The binder covered a surface of the Pyrobaculum DUF6884 domain-containing protein where helices rich in lysine and arginine met several loops, one carrying a phenylalanine. All structures and binding effects described here were computed, and would need experiments to confirm them.

Target sequence: MYSVVTNCTAEKLGVAAPARELYRGPSVRRIAKVVDEARAAGIPAALYIISARYGLVREDEVLEPYDETLSGRSPEEIKSWARAVGLLDAVDKLAERSTVVVVASKPYYTAVEEVVCRRGLYVLAPYRACGRWIKTGNFNKHIALRSLLMSLSDGGSPPSHEESRNLRRRRV

Starting minibinder, 84 residues: MRLTPEEERMLREDLGEGMTLEEFLAYVAEYAEPVAGLPDAEVIERYVALRRKVDAGEIDEEDEDNYFILGTSIAQRLLEAARR

This is the structural model for those sequences.
Amino acid sequence: MYSVVTNCTAEKLGVAAPARELYRGPSVRRIAKVVDEARAAGIPAALYIISARYGLVREDEVLEPYDETLSGRSPEEIKSWARAVGLLDAVDKLAERSTVVVVASKPYYTAVEEVVCRRGLYVLAPYRACGRWIKTGNFNKHIALRSLLMSLSDGGSPPSHEESRNLRRRRV
Amino acid sequence: MRLTPEEERMLREDLGEGMTLEEFLAYVAEYAEPVAGLPDAEVIERYVALRRKVDAGEIDEEDEDNYFILGTSIAQRLLEAARR
């Protein structure tokens, strides 16, 4: 079971909608499509979104639109917010029952950094990250995610640290 | 379309190591409609401006999505030029 955790987008529908549909930017749409492709290929994957207003939300959770963002906040403000909304506990619980892959912009990664470091979660990012960091470009995070999920399902086993060297997009 | 060596490096870094223009575009076409109606120089100028915001840590969610759309437009125009 793979839990894909991504950020929200600024562009939203003007009405309440499931989280997956509420966020209209290509950041969410690209990642959501990879999760769809993985599920269609028989890979057990689910999408979760870090909402700047609601904390960690499932893709099917109905939300009201909002204007809050983590962008522009200090790292300390982001981390304080993450604790207060229960985001760290929610991600920690996901990690108990799934392989968690974080693919998020820097402020949203900052919000979950503590649990990423503690649990050794996968992170696909162009910036330095804790855990099992796989360096990407700014535009290919979703392509790297597709490759990772397909690799994890190959032969039915998750990749080892040594297997990380065999995936070009996973090199730092 | 012509990029300076610096602009080529920026785009190559953004696409990721080992990624061809064709591979990138085959996957992203449905998520980002390339920018139409703007001259090459303006698309490049806007892309570079947003990349500098990314490098400075000053980009927000809306600008990040626009940056992806501009980079996709550059990639498409480069591929089209190479096929001529």

Binder residues D14, F24, Y47, Y67 and F68 gathered around target F139, while the binder's second and fourth helices reached across the neighbouring surface. Below, target residues are always labelled as such, and all others are the binder's. Each mutant was made from and compared with the parent, the best design up to that point.

## Mutant 1: E13S

E13S left predicted binding unchanged. Glutamate and serine alike only grazed target G137 and N138 from the first helix, so there was probably little to lose. The swap was not kept.

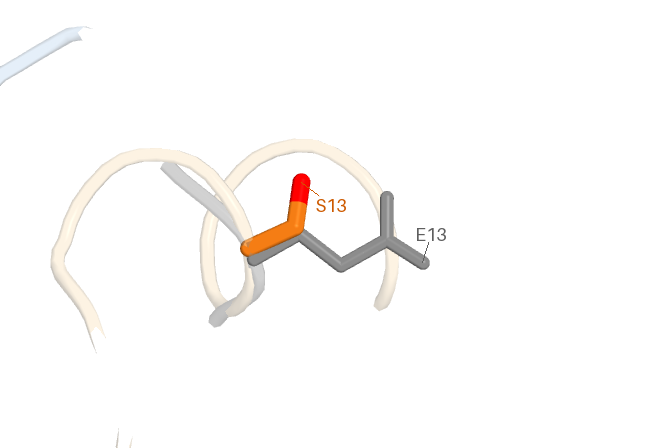
E13S, with the old side chain gray and the new one orange; target residues, blue in the close-ups, are too distant to appear here. Dashes in these pictures mark polar contacts in a single prediction; the text counts only contacts that most of the models share.

## Mutant 2: E61R

With E61R, predicted binding was unchanged, and the parent stayed. On the fourth helix, glutamate had hydrogen-bonded to target T69, S71 and Y108. Arginine kept the last of these bonds and added one to the backbone of target E68, but lay near the positive target K12. Gains and losses may have balanced.

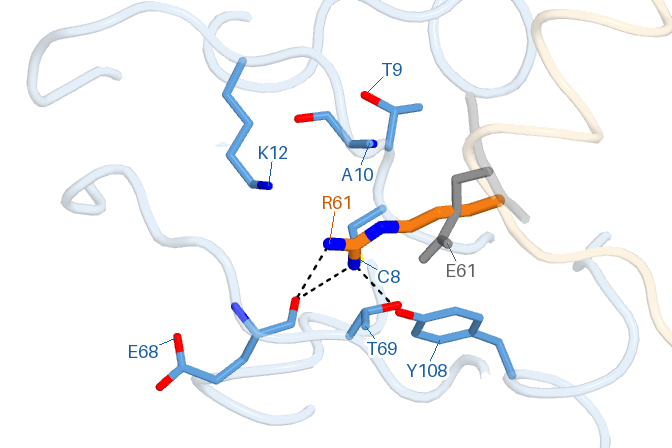
E61R among target T9, A10, K12, E68, T69 and Y108.

## Mutant 3: E61Q

E61Q made no appreciable difference to predicted binding and was set aside. Glutamine retained the hydrogen bonds to target T69 and Y108, trading that to target S71 for one to the backbone of target C8. A negative charge appeared unnecessary here.

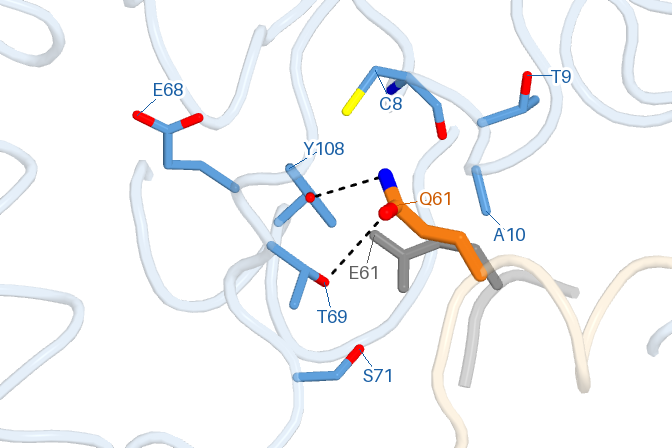
E61Q with target C8, T69, S71 and Y108.

## Mutant 4: E13N+Y67T

E13N+Y67T was expected to reduce affinity and was dropped. Position 13 remained on the fringe. Y67 had rested against target N138 and F139, whereas threonine reached only the latter. Losing the aromatic ring was the likelier cause, though this pair did not separate the swaps.

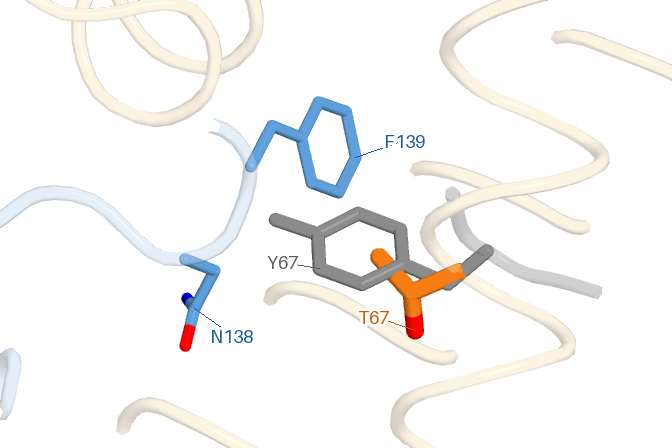
Y67T beside target N138 and F139.

## Mutant 5: E61G+D65T

Predicted binding was unchanged by E61G+D65T, and neither swap was kept. Glycine gave up the hydrogen bonds of E61, while threonine still touched target P26 but lost aspartate's bonds to target S27. The salt bridge from E64 to target K141 also went. New hydrogen bonds, from the I59 backbone to target S71 and from Y67 to target N138, may have compensated.

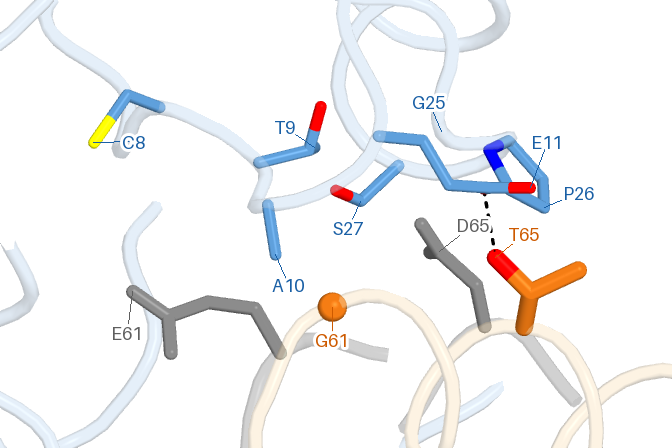
E61G+D65T with target T9, A10, G25, P26 and S27.

## Mutant 6: E30L

E30L improved predicted binding, and this mutant became the parent. On the second helix, a salt bridge to target K33 gave way to a leucine that merely brushed target R29. Neighbouring Y31 gained contact with target P26, losing its contact with target K33 and its backbone hydrogen bond to target R29. The helix may have settled more favorably, but the contacts did not clearly explain the gain.

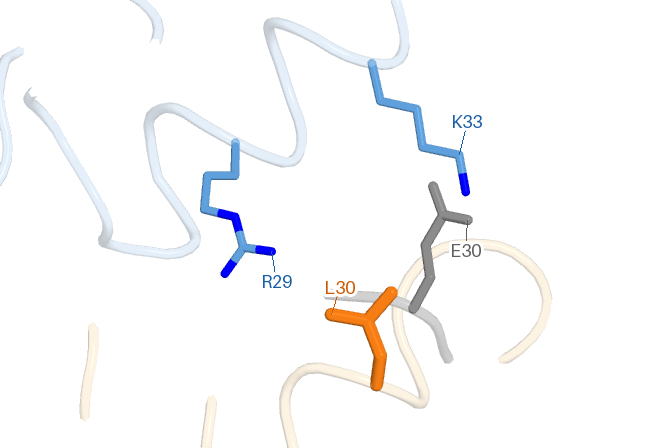
E30L near target R29 and K33.

## Mutant 7: F24V+D65L

Predicted binding was reduced by F24V+D65L, so the parent stood. F24 had leaned on target F139 and H142, and valine made no lasting contact. Leucine at 65 touched target P26 but could not replace the hydrogen bonds to target S27. Mutant 5 had tolerated losing those bonds, which pointed tentatively to the missing ring.

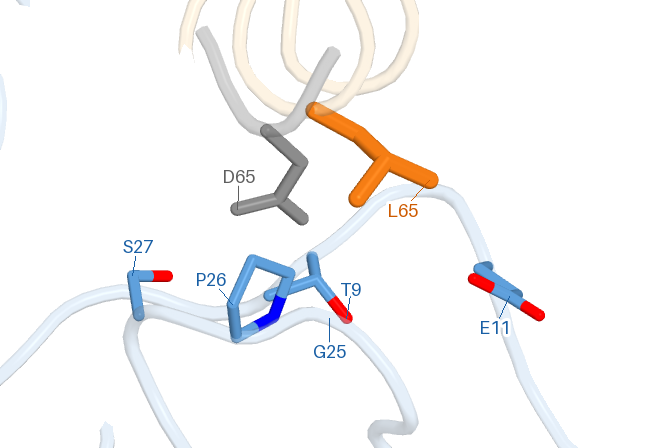
D65L with target G25, P26 and S27.

## Mutant 8: E62A

E62A was not expected to alter affinity and was not carried forward. Both side chains only skimmed target A10, suggesting that the carboxylate contributed little.

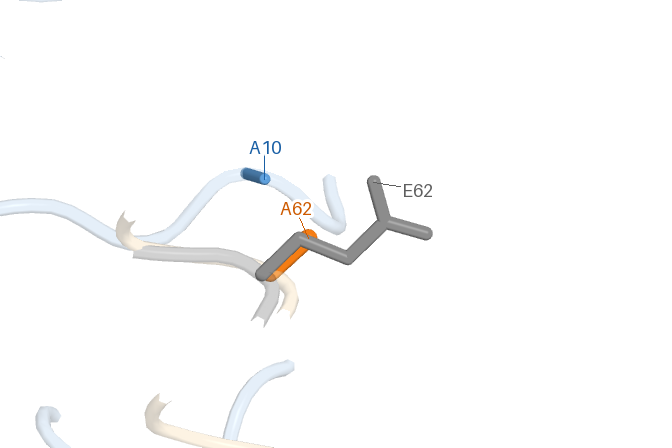
E62A next to target A10.

## Mutant 9: Y27E

Y27E was expected to enhance affinity and joined E30L in the parent. Tyrosine had spread from the second helix across target K33, V34, E37, H142 and R146, hydrogen-bonding to target E37. Glutamate instead formed a salt bridge with target R146. That pairing seemingly outweighed both the lost packing and the nearby negative charge of target E37, although E61 also gained contact with target T9 and A10.

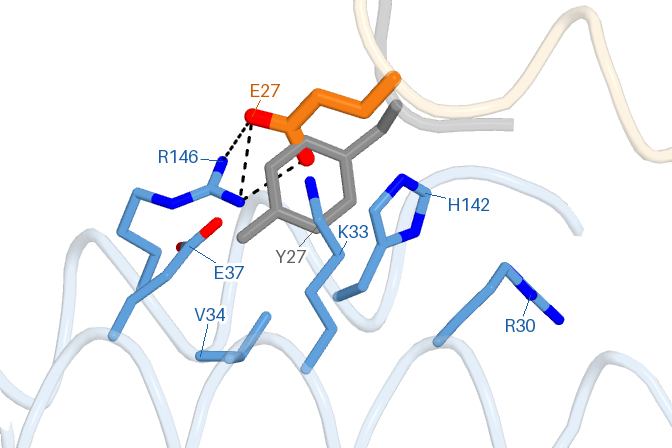
Y27E among target K33, V34, E37, H142 and R146.

## Mutant 10: E23K+G57D

With E23K+G57D, predicted binding improved, and both swaps entered the parent. Position 23, on the second helix, had no stable target contact before or after. Loop residue G57 had none either, but aspartate lay against target K106 and formed a salt bridge with it. This was a plausible source of the gain, though neither swap was tested alone.

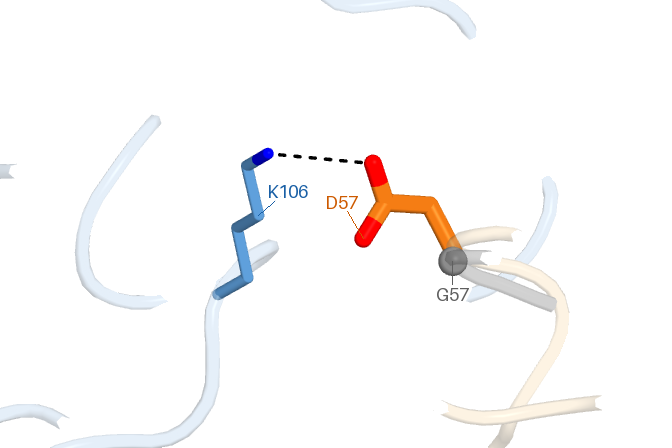
G57D beside target K106.

## Mutant 11: E62D+F68R

E62D+F68R greatly reduced predicted binding and was discarded. Aspartate at 62 made firmer contact with target A10. F68, on the fourth helix, had nestled among target P26, R30 and F139. Arginine kept only the last contact and brought positive charge close to target R30 and K141, so repulsion and lost packing probably both contributed.

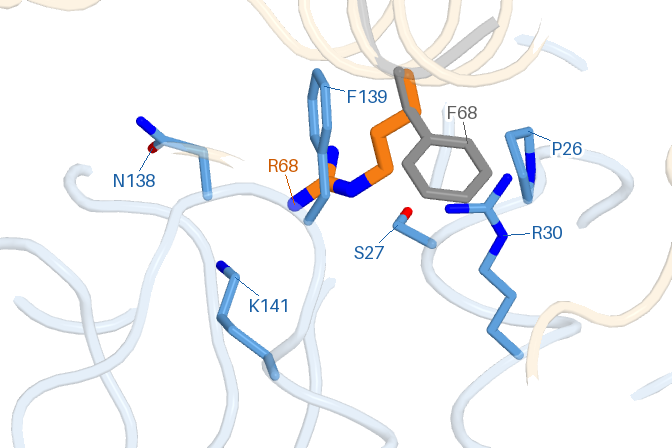
F68R with target P26, R30, F139 and K141.

## Mutant 12: F68I

F68I was expected to reduce affinity sharply, and phenylalanine stayed. Isoleucine still met target P26, R30 and F139 and also reached target S27, while V28 lost contact with target H142. Hydrophobicity alone appeared insufficient: a branched side chain may fit this site less well than a flat ring.

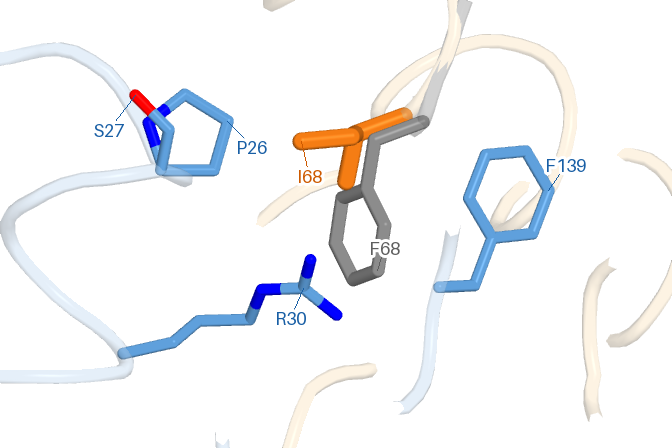
F68I amid target P26, S27, R30 and F139.

## Mutant 13: F24L

Predicted binding fell steeply with F24L, which was rejected. Phenylalanine had pressed against target F139, but leucine scarcely reached it. Contacts from Y31 to target R30 and from E61 to target A10 also disappeared. Together with mutant 7, this suggested that position 24 needed the reach of its aromatic ring.

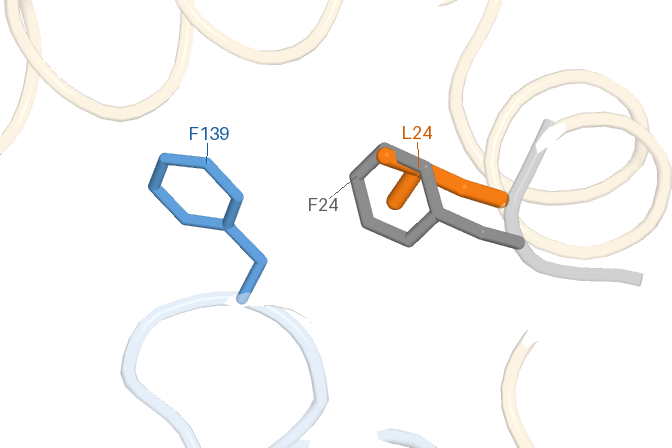
F24L facing target F139.

## Mutant 14: D60N

After D60N, predicted binding was unchanged, as was the parent. This loop position made only glancing contact with target S71, with or without its charge.

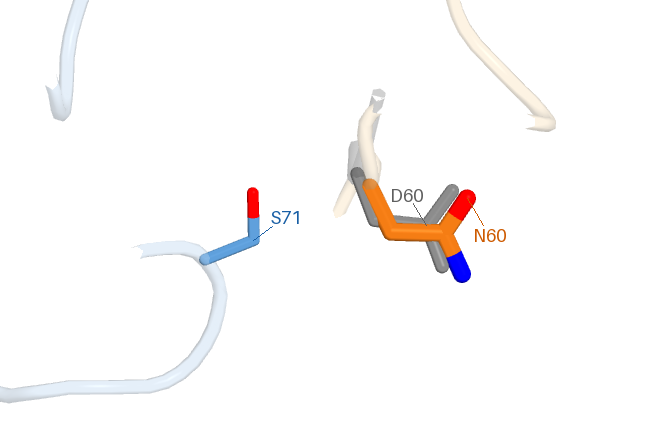
D60N near target S71.

## Mutant 15: L15I+E27L

L15I+E27L was expected to reduce affinity greatly and was dropped. Leucine at 27 forfeited the salt bridge to target R146 and offered little packing in return. Isoleucine at 15 preserved the backbone hydrogen bond to target N140, but adjacent D14 lost its backbone pairing with target N138. Either swap, or both, could have been responsible.

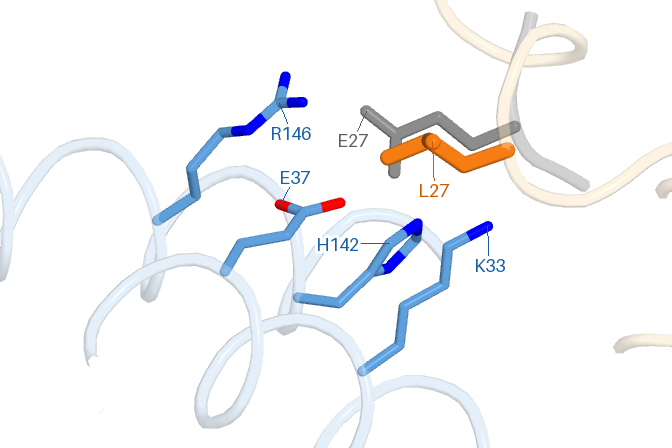
E27L with target K33, E37, H142 and R146.

## Mutant 16: E13R+L15E

E13R+L15E reduced predicted binding and was not kept. Position 13 stayed peripheral, and position 15 held its backbone bond to target N140, so the direct contacts did not explain the loss. Farther away, several contacts shifted, with V28 leaving target H142 and I69 leaving target P26.

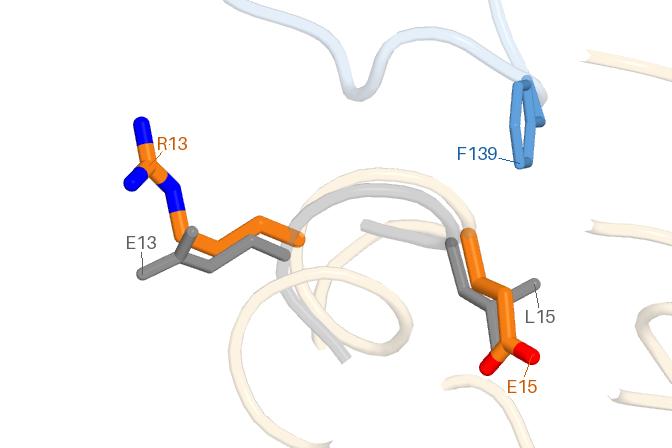
E13R+L15E with target F139.

## Mutant 17: G16Q

For G16Q, predicted binding was much reduced, and glycine remained. In the loop after the first helix, G16 had lightly touched target G137 and N140. Glutamine lay against target N140, but the L15 backbone lost its hydrogen bond to that residue. Glycine may have allowed a loop shape that a larger residue disturbed.

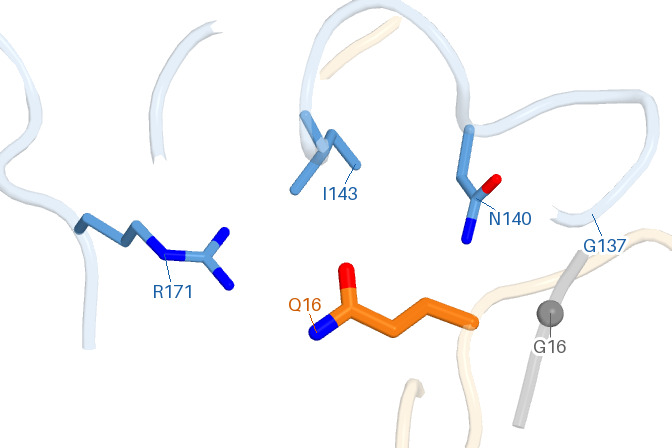
G16Q among target G137, N140, I143 and R171.

## Mutant 18: Y67S

Y67S was expected to reduce affinity, and the parent was retained. Tyrosine had covered target N138 and F139, whereas serine made only faint contact with the latter. As with threonine in mutant 4, a small hydroxyl side chain seemed a poor substitute for the ring.

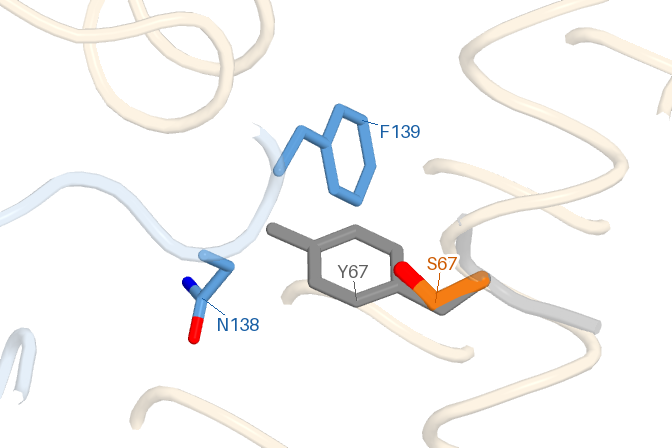
Y67S beside target N138 and F139.

## The resulting design

The best design carried E23K+Y27E+E30L+G57D. Its predicted binding was greatly improved over the start, and its interface was modelled with confidence.

Final sequence: MRLTPEEERMLREDLGEGMTLEKFLAEVALYAEPVAGLPDAEVIERYVALRRKVDADEIDEEDEDNYFILGTSIAQRLLEAARR

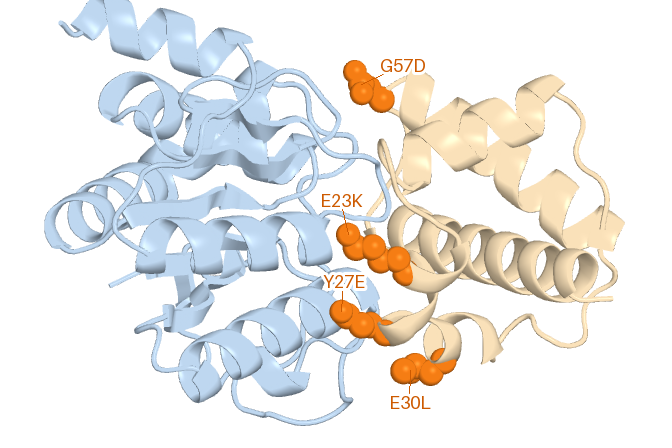
The whole final complex, with the target pale blue, the binder pale orange and side chains that differ from the start as orange spheres.

The predictions favored aromatic side chains around target F139: phenylalanine at 24 and 68, and tyrosine at 67. Y47 also lay there but was never varied. Alongside, D14 and L15 held target residues 138 to 140 through backbone hydrogen bonds, with glycine preferred at 16.

Around that core, the favored designs paired acids with basic target residues, E27 with target R146 and D57 with target K106, the latter tested only together with K23. Not every salt bridge was worth keeping, since leucine outranked glutamate at 30. Positions 13, 60, 61 and 62 tolerated the single swaps tried. The predictions argued against replacing the rings with smaller or aliphatic side chains or putting a bulky residue at 16. Less certainly, because the evidence came from paired swaps, they also disfavored positive charge at 68, leucine at 27 and replacing L15.